The starting design was a 71-residue minibinder that rested two helices and their connecting loop against its target, a VWFA domain-containing protein. All structures were computed, and whether an edit strengthened or weakened binding was predicted rather than tested by experiment.

Target sequence: MKKNLTELVFILDRSGSMQGLEGDTIGGFNAMLEKQKKEPGEAFVSTVLFDDHAEILHDRVKVEEVRPITDAEYYVRGCTALLDAIGGAIRHIGNIHKYARSEDVPEHTLFVITTDGMENASRRYSAQEVKQMIQRQKEKYGWEFLFLGANIDAVQTAGHLGITPDRAVNYHSDSMGTRLNYETVSQAVSTVRCSAPLDEHWKDAIEEDFQNRKR

Starting design: DDEERELMEDLRDDFEWLRNAIRRPSGEGESEARRELLRRLLEKFEERVRRLDPPDEEFRRALLAFLRRFR

This is the structural model for those sequences.
């Protein structure tokens, strides 16, 4: 494995329910990446946008080479093909590692999955298949998966995919919640890149905001 | 027997992924670094297929035809 190299995979919801959050998503994601460019070590960034389909915006781009995204890349439409986005990304990154030289395989792999709606459009992968894929990569290769969900039970949904409650969080799908997501994710990414353990407290700021503004 | 069937399914799935990865655009233009990565992945896949020597002749023919086009 290559020390101090992290594989970062961001799976971002751009379905119609994200309408009105484009600016906060763009701003939050870009700010997170700018912070990550200043961190020690190397990182590859893959970014998958999903609506009715999954689209790869970034395919293992060196973090320092990722340009800020704009509304030309991030725009909202359609339904929620969450399972196809996750399954496709795991297959793609997993196969790259499988056929890479052992000295080129990144030391850490972190998936960050954000959705504000229920799965309703996938055609290639079932929930059971994605669960088996996630469990395999966690158990055999130590991959980490973070799940941030709005307008759904994020902990229950993540559990159906094999992601434990300490790696899942509910958030408010509004300007503040969206910005807080990317600030919190930036800190979690930095923790993983430093080879530090990611504990259950990574999500505390998001959970506190969710509870304080919920009845 | 069941292990051989699972191996062939795995090899066919990996080959289909590789075909799609090579044909997918990488955004604006295609970088030389990305092409070189995909070429090395294809070589490692070919090495795996050769080492395992799977009995499916149609699969082997499809692989060889694909390799000629990518080179």
């Amino acid at each position: 494995m290559k020390k101090n190299l992290t594989e970062l995979v961001f799976i971002l919801d751009r379905s119609g329910s994200m309408q009105g959050l484009e600016g906060d998503t763009i701003g939050g994601f870009n700010a997170m990446l700018e912070k990550q460019k200043k961190e020690p070590g190397e990182a590859f960034v893959s970014t998958v946008l999903f609506d009715d389909h999954a689209e790869i915006l970034h395919d293992r781009v060196k973090v320092e080479e990722v340009r800020p995204i704009t509304d030309a890349e991030y725009y909202v439409r359609g339904c929620t093909a969450l399972l196809d986005a996750i399954g496709g990304a795991i297959r793609h990154i997993g196969n790259i590692h499988k056929y890479a030289r052992s000295e080129d395989v990144p030391e850490h792999t972190l998936f960050v999955i954000t959705t504000d709606g229920m799965e309703n459009a996938s055609r290639r992968y079932s929930a059971q298949e994605v669960k088996q894929m996630i469990q395999r990569q966690k158990e055999k290769y130590g991959w980490e998966f973070l799940f941030l969900g709005a307008n759904i039970d994020a902990v229950q949904t993540a559990g159906h995919l094999g992601i434990t409650p300490d790696r899942a969080v509910n958030y408010h799908s509004d300007s503040m919640g969206t910005r807080l997501n990317y600030e919190t994710v930036s800190q979690a990414v930095s923790t993983v890149r430093c080879s530090a353990p990611l504990d259950e407290h990574w999500k505390d700021a998001i959970e506190e905001d969710f509870q304080n503004r919920k009845r | 027997d069941d292990e051989e069937r699972e191996l062939m399914e795995d090899l066919r799935d990996d080959f289909e992924w590789l075909r799609n990865a090579i044909r997918r655009p990488s955004g604006e233009g295609e970088s030389e670094a990305r092409r070189e990565l995909l070429r090395r992945l294809l070589e490692k896949f070919e090495e795996r297929v050769r080492r395992l020597d799977p009995p499916d002749e149609e699969f082997r023919r499809a692989l060889l035809a694909f390799l000629r086009r990518f080179r």

On the binder's first helix, Asp10 and Asp14 formed salt bridges with target Lys98, and Asp14 also packed against and hydrogen-bonded to target Tyr99. Binder Trp17 lay across the target's helical residues His92, Asn95 and Ile96, with a hydrogen bond to His92. From the second helix, binder Leu41, Lys44, Phe45 and Arg48 gathered around Tyr99, with Leu41 also reaching Ile96 and Arg48 adding a hydrogen bond to the tyrosine. Binder Arg24, in the loop, and Arg34 paired with Asp59 on a target strand, and Arg24 also touched Ile56. Binder Arg40 and Arg48 sat near like charges, target Arg101 and Lys98 respectively.

Each variant was made from the baseline, the best design up to that point, and compared with it. All edits were to the binder.

Asn20Glu, in the first helix, gave a predicted gain. The asparagine had made no persistent contact, whereas the glutamate formed a salt bridge with target Arg124, and binder Asp13 acquired a backbone hydrogen bond to target Arg91. A longer, negatively charged side chain probably suited this arginine-bearing edge of the site. The edit entered the baseline.

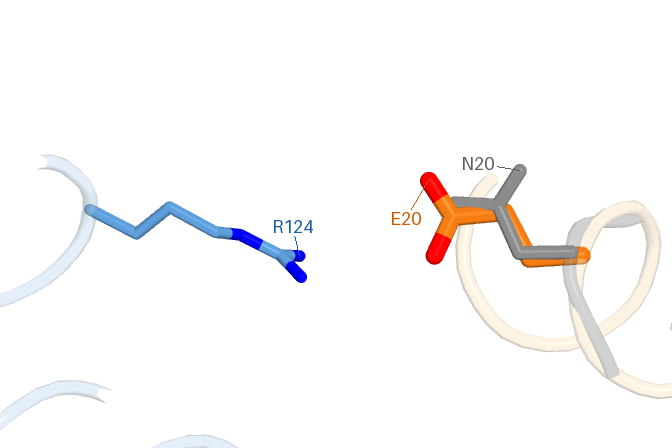
Asn20Glu is shown beside target Arg124, with the old side chain in gray, the new one in orange and target residues in blue. Throughout, dashed lines are the polar contacts of just the one model drawn; the discussion ignores those that don't recur across predictions.

Ala33Ile, in the second helix, produced a predicted loss and was dropped. Neither residue held a steady contact with the target, although binder Arg48 ceased to pack against target Tyr99. Isoleucine branches close to the backbone and favors helices less than alanine does, so the cost may have arisen within the binder.

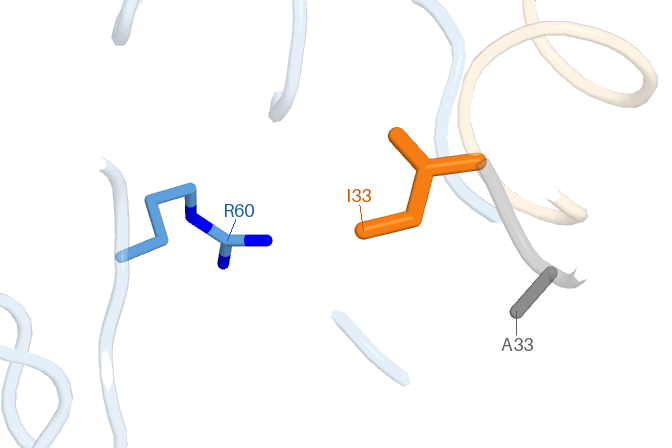
Ala33Ile is shown near target Arg60, with the old binder laid onto the new pose.

Leu41Phe led to a large predicted loss. The leucine had fitted against target Ile96 and Tyr99, and with phenylalanine in its place the binder could not be positioned reliably. Both side chains are hydrophobic, which suggested that the larger, flat ring was the wrong shape for the space. Leu41 was kept.

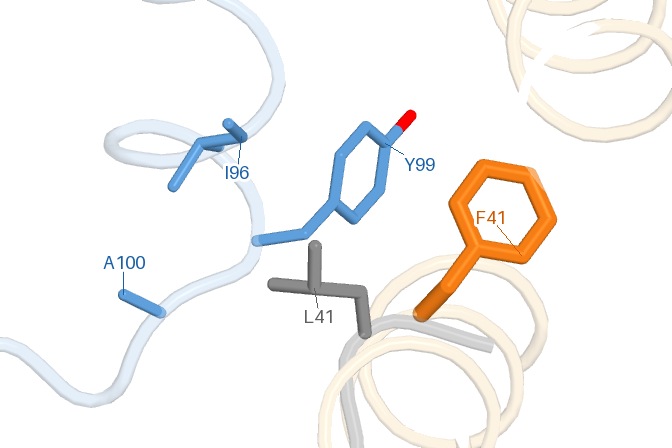
Leu41Phe is shown with target Ile96, Tyr99 and Ala100.

With Asp10Glu, the result was a predicted gain. The salt bridge to target Lys98 was present before and after, while binder Trp17 gained packing against target Arg91 and binder Glu20 gained a salt bridge to that same arginine. The extra methylene may have let the first helix settle toward Arg91 without releasing Lys98. This variant became the baseline.

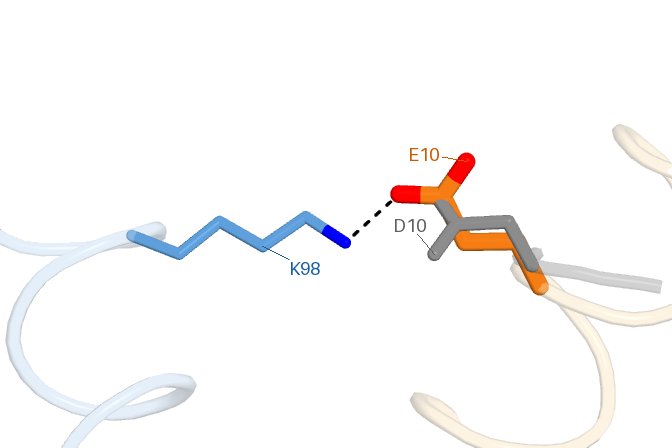
Asp10Glu is shown with target Lys98.

A large predicted loss followed Lys44Phe, which was not retained. The lysine had packed against target Tyr99, as the long aliphatic part of that side chain allows, but the variant had no dependable binding orientation. A rigid ring was perhaps unable to copy a flexible chain that can lie along a tyrosine while leaving its charge in solvent.

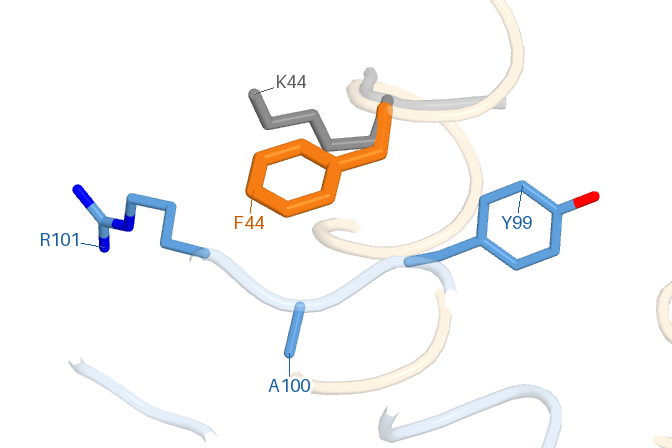
Lys44Phe is shown with target Tyr99, Ala100 and Arg101.

Trp17Val also brought a large predicted loss. The tryptophan had covered target Arg91, His92, Asn95 and Ile96 and hydrogen-bonded to His92; with valine, the binder's placement was uncertain. Valine has neither the broad surface of an indole nor a side-chain hydrogen-bond donor, so the edit probably removed a central anchor. Trp17 stayed.

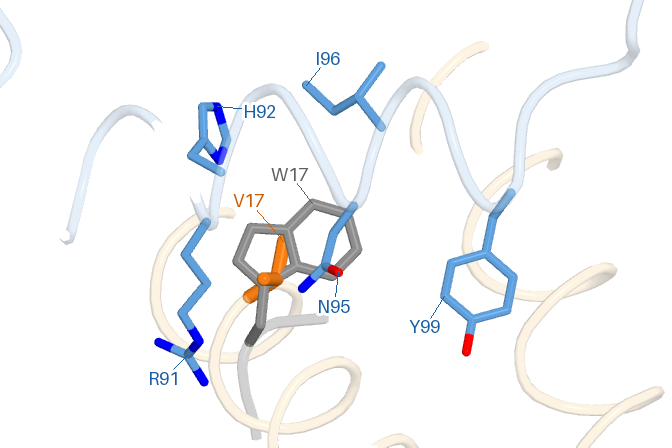
Trp17Val is shown with target Arg91, His92, Asn95, Ile96 and Tyr99, the variant laid onto the earlier design's pose.

Glu10Pro, Asp13Val and Glu16Ile together caused a large predicted loss and were discarded. In the baseline, Glu10 paired with target Lys98, Asp13 made a salt bridge and a backbone hydrogen bond with target Arg91, and Glu16 only grazed Arg91. No credible arrangement of the complex emerged for the variant. It stripped negative charge from a helix facing basic residues and introduced a proline, which tends to disrupt helices, but the effects could not be separated.

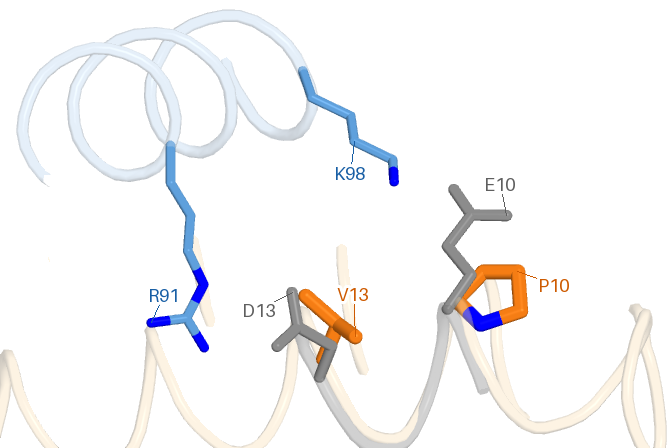
Asp13Val and Glu10Pro are shown with target Arg91 and Lys98, the variant laid onto the earlier design's pose.

Asp13Met alone gave a predicted loss. The aspartate's salt bridge and backbone hydrogen bond with target Arg91 gave way to a marginal contact, and binder Glu20 also lost its salt bridge to Arg91. Methionine offered length but no charge to complement the arginine, and it was not adopted.

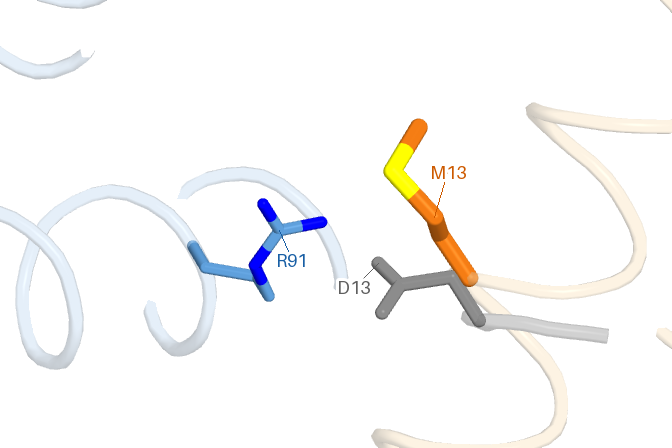
Asp13Met is shown with target Arg91.

For Asp13Ala, the outcome was likewise a predicted loss. Alanine scarcely reached target Arg91, and both the Glu20 salt bridge and the Trp17 packing with that arginine disappeared. Since a long and a short neutral residue each fared worse, the missing carboxylate was a likelier cause than size. Asp13, which appeared to hold Arg91 in place for neighboring binder residues, was retained.

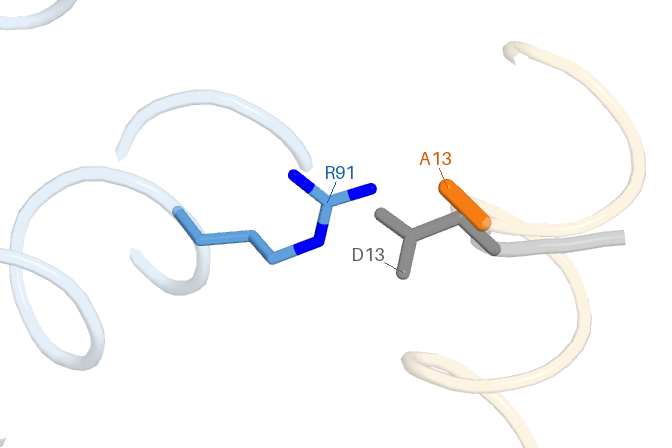
Asp13Ala is shown with target Arg91.

Arg40Gln, in the second helix, yielded a predicted gain and was carried forward. In the baseline, the arginine formed a salt bridge with target Asp104 but also lay close to the positive charge of Arg101, in a target loop. The glutamine only brushed Tyr99, Arg101 and Asp104. Relief of the repulsion apparently outweighed the surrendered salt bridge.

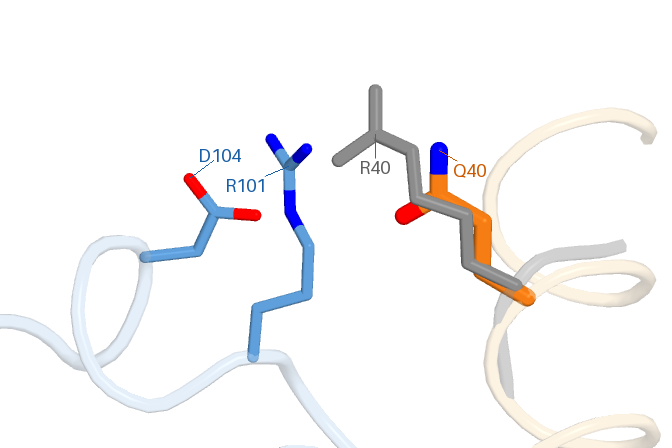
Arg40Gln is shown with target Arg101 and Asp104.

Leu41Phe, repeated on the updated baseline, again resulted in a large predicted loss. Leucine had packed against target Ile96, Tyr99 and Ala100, whereas phenylalanine kept only Tyr99. Binder Glu20 lost its salt bridge to target Arg91, and binder Arg48 its packing on Tyr99. These changes were consistent with an oversized ring disturbing the fit of both helices, and the leucine remained.

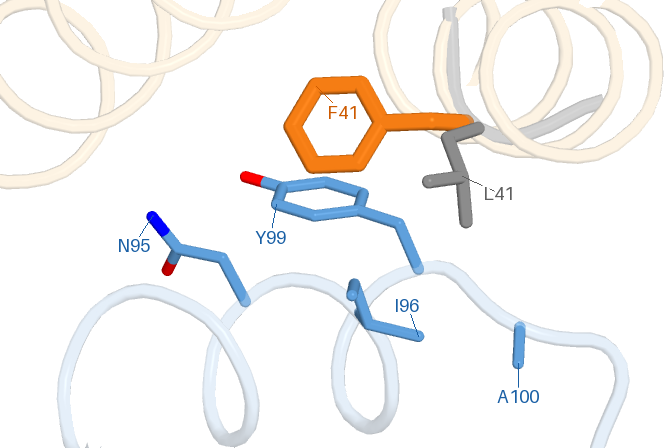
Leu41Phe is shown with target Asn95, Ile96, Tyr99 and Ala100.

Ala33Ile was also revisited and gave a predicted loss. Position 33 again had no lasting target contact with either side chain, and this time no contact was lost elsewhere. The interface therefore did not explain the result, leaving an effect on the binder's own helix as a possibility. Ala33 was kept.

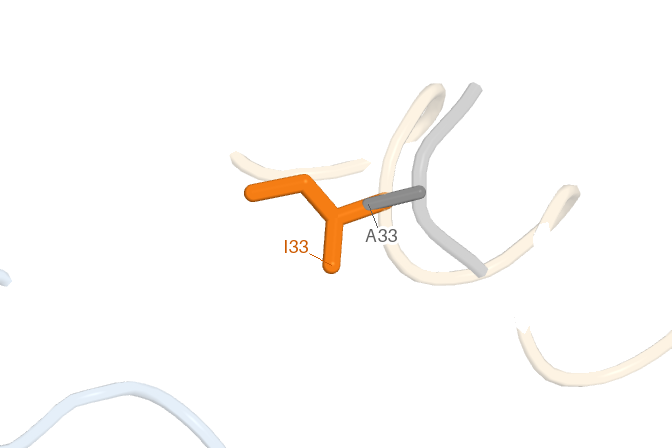
Ala33Ile is shown with no target residue close enough to be drawn.

The combination of Glu16Leu, Glu30Gln and Arg34Val incurred a large predicted loss and was set aside. Position 16 gave up its light contact with target Arg91. Position 34 gave up its contact with target Asp59, which was faint in this baseline, while position 30 picked up a faint one. The Glu20 salt bridge to Arg91 and the Arg48 hydrogen bond to target Tyr99 also vanished. Removing charges opposite Arg91 and Asp59 may have shifted the binder, although no single edit could be blamed.

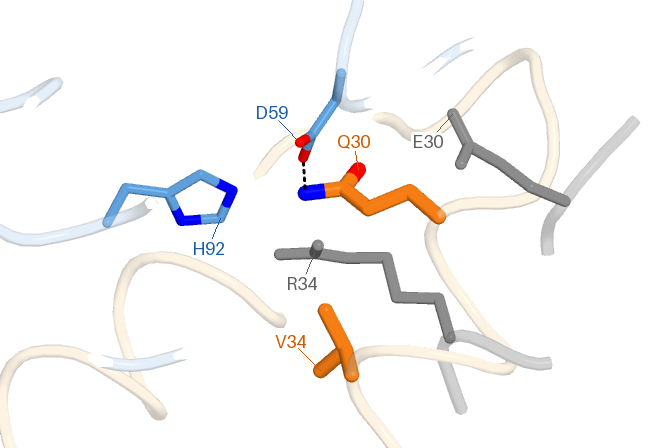
Glu30Gln and Arg34Val are shown with target Asp59 and His92, the old binder laid onto the new pose.

Leu18Phe, Arg19Gln and Glu46Asp jointly produced a predicted gain, and all three entered the baseline. Leu18 had made no steady target contact, but Phe18 packed against target Tyr99, while binder Arg48 stopped doing so. Positions 19 and 46 did not engage the target before or after. The added aromatic contact was a plausible source of the gain, but no variant isolated it.

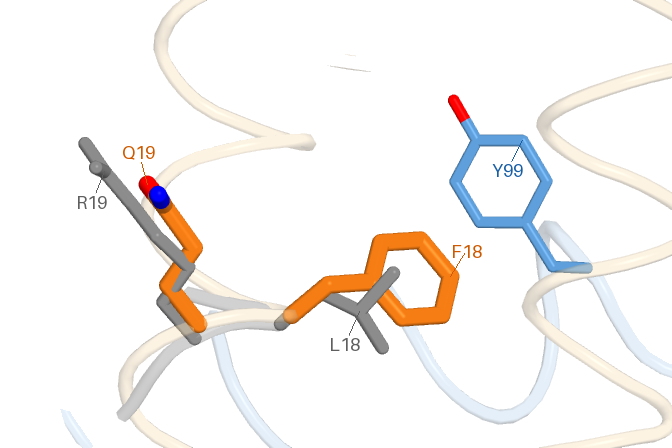
Leu18Phe and Arg19Gln are shown with target Tyr99.

Glu10Leu, Asp14Glu and Glu30Asp in combination gave a large predicted loss and were rejected. Glu10 and Asp14 had both paired with target Lys98, Asp14 had also packed against and hydrogen-bonded to target Tyr99, and Glu30 had lightly touched target Val61. The variant's position on the target could not be established. Leucine cannot form a salt bridge, and lengthening residue 14 may have upset its fit at Tyr99, but the individual contributions remained unknown.

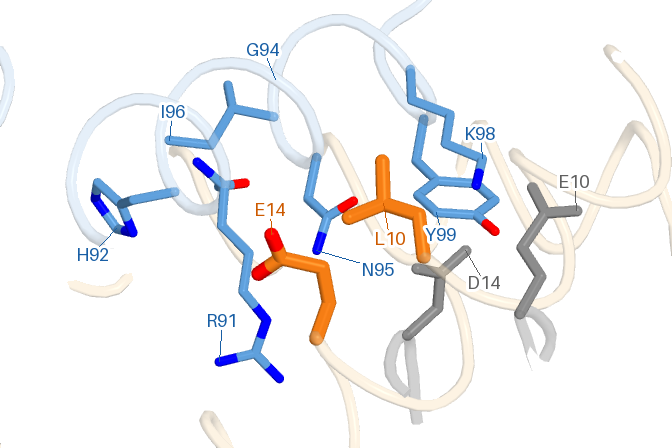
Asp14Glu and Glu10Leu are shown with target Arg91, His92, Lys98, Tyr99 and neighboring residues, the variant laid onto the earlier design's pose.

The best design overall carried Asp10Glu, Leu18Phe, Arg19Gln, Asn20Glu, Arg40Gln and Glu46Asp. It showed a large predicted gain over the start, and its interface was modelled with confidence.

Final design: DDEERELMEELRDDFEWFQEAIRRPSGEGESEARRELLRQLLEKFDERVRRLDPPDEEFRRALLAFLRRFR

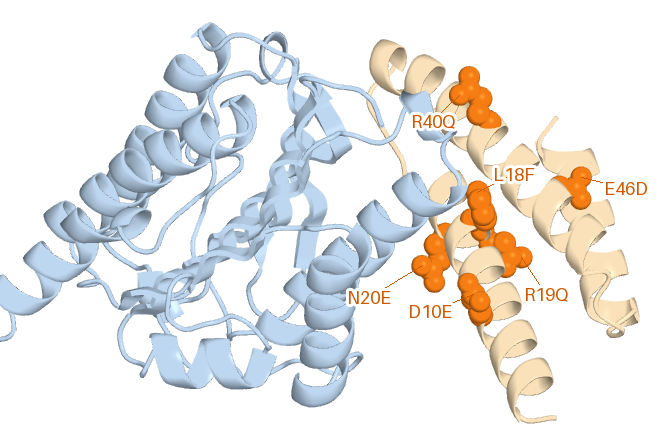
The whole final complex is shown with the target in pale blue, the binder in pale orange and side chains that differ from the start as orange spheres.

Overall, the predictions favored a binder that combined acidic residues with closely fitted packing along the target helix. The acidic positions were binder Glu10 and Asp14 opposite target Lys98, and Asp13 and Glu20 opposite target Arg91. The packing called for a broad, hydrogen-bonding Trp17 over target Arg91, His92, Asn95 and Ile96, and an aliphatic Leu41 against Ile96, Tyr99 and Ala100. Binder Phe18, Lys44, Phe45 and Arg48 completed the surroundings of Tyr99, and Arg24 and Arg34 paired with target Asp59, although of these only position 44 was edited on its own. Near target Arg101, a neutral, polar Gln40 was preferred to arginine. The predictions disfavored neutralizing Asp13, shrinking Trp17, placing phenylalanine at 41 or 44, replacing Ala33 with isoleucine, and combining edits that traded charged interface residues for hydrophobic ones.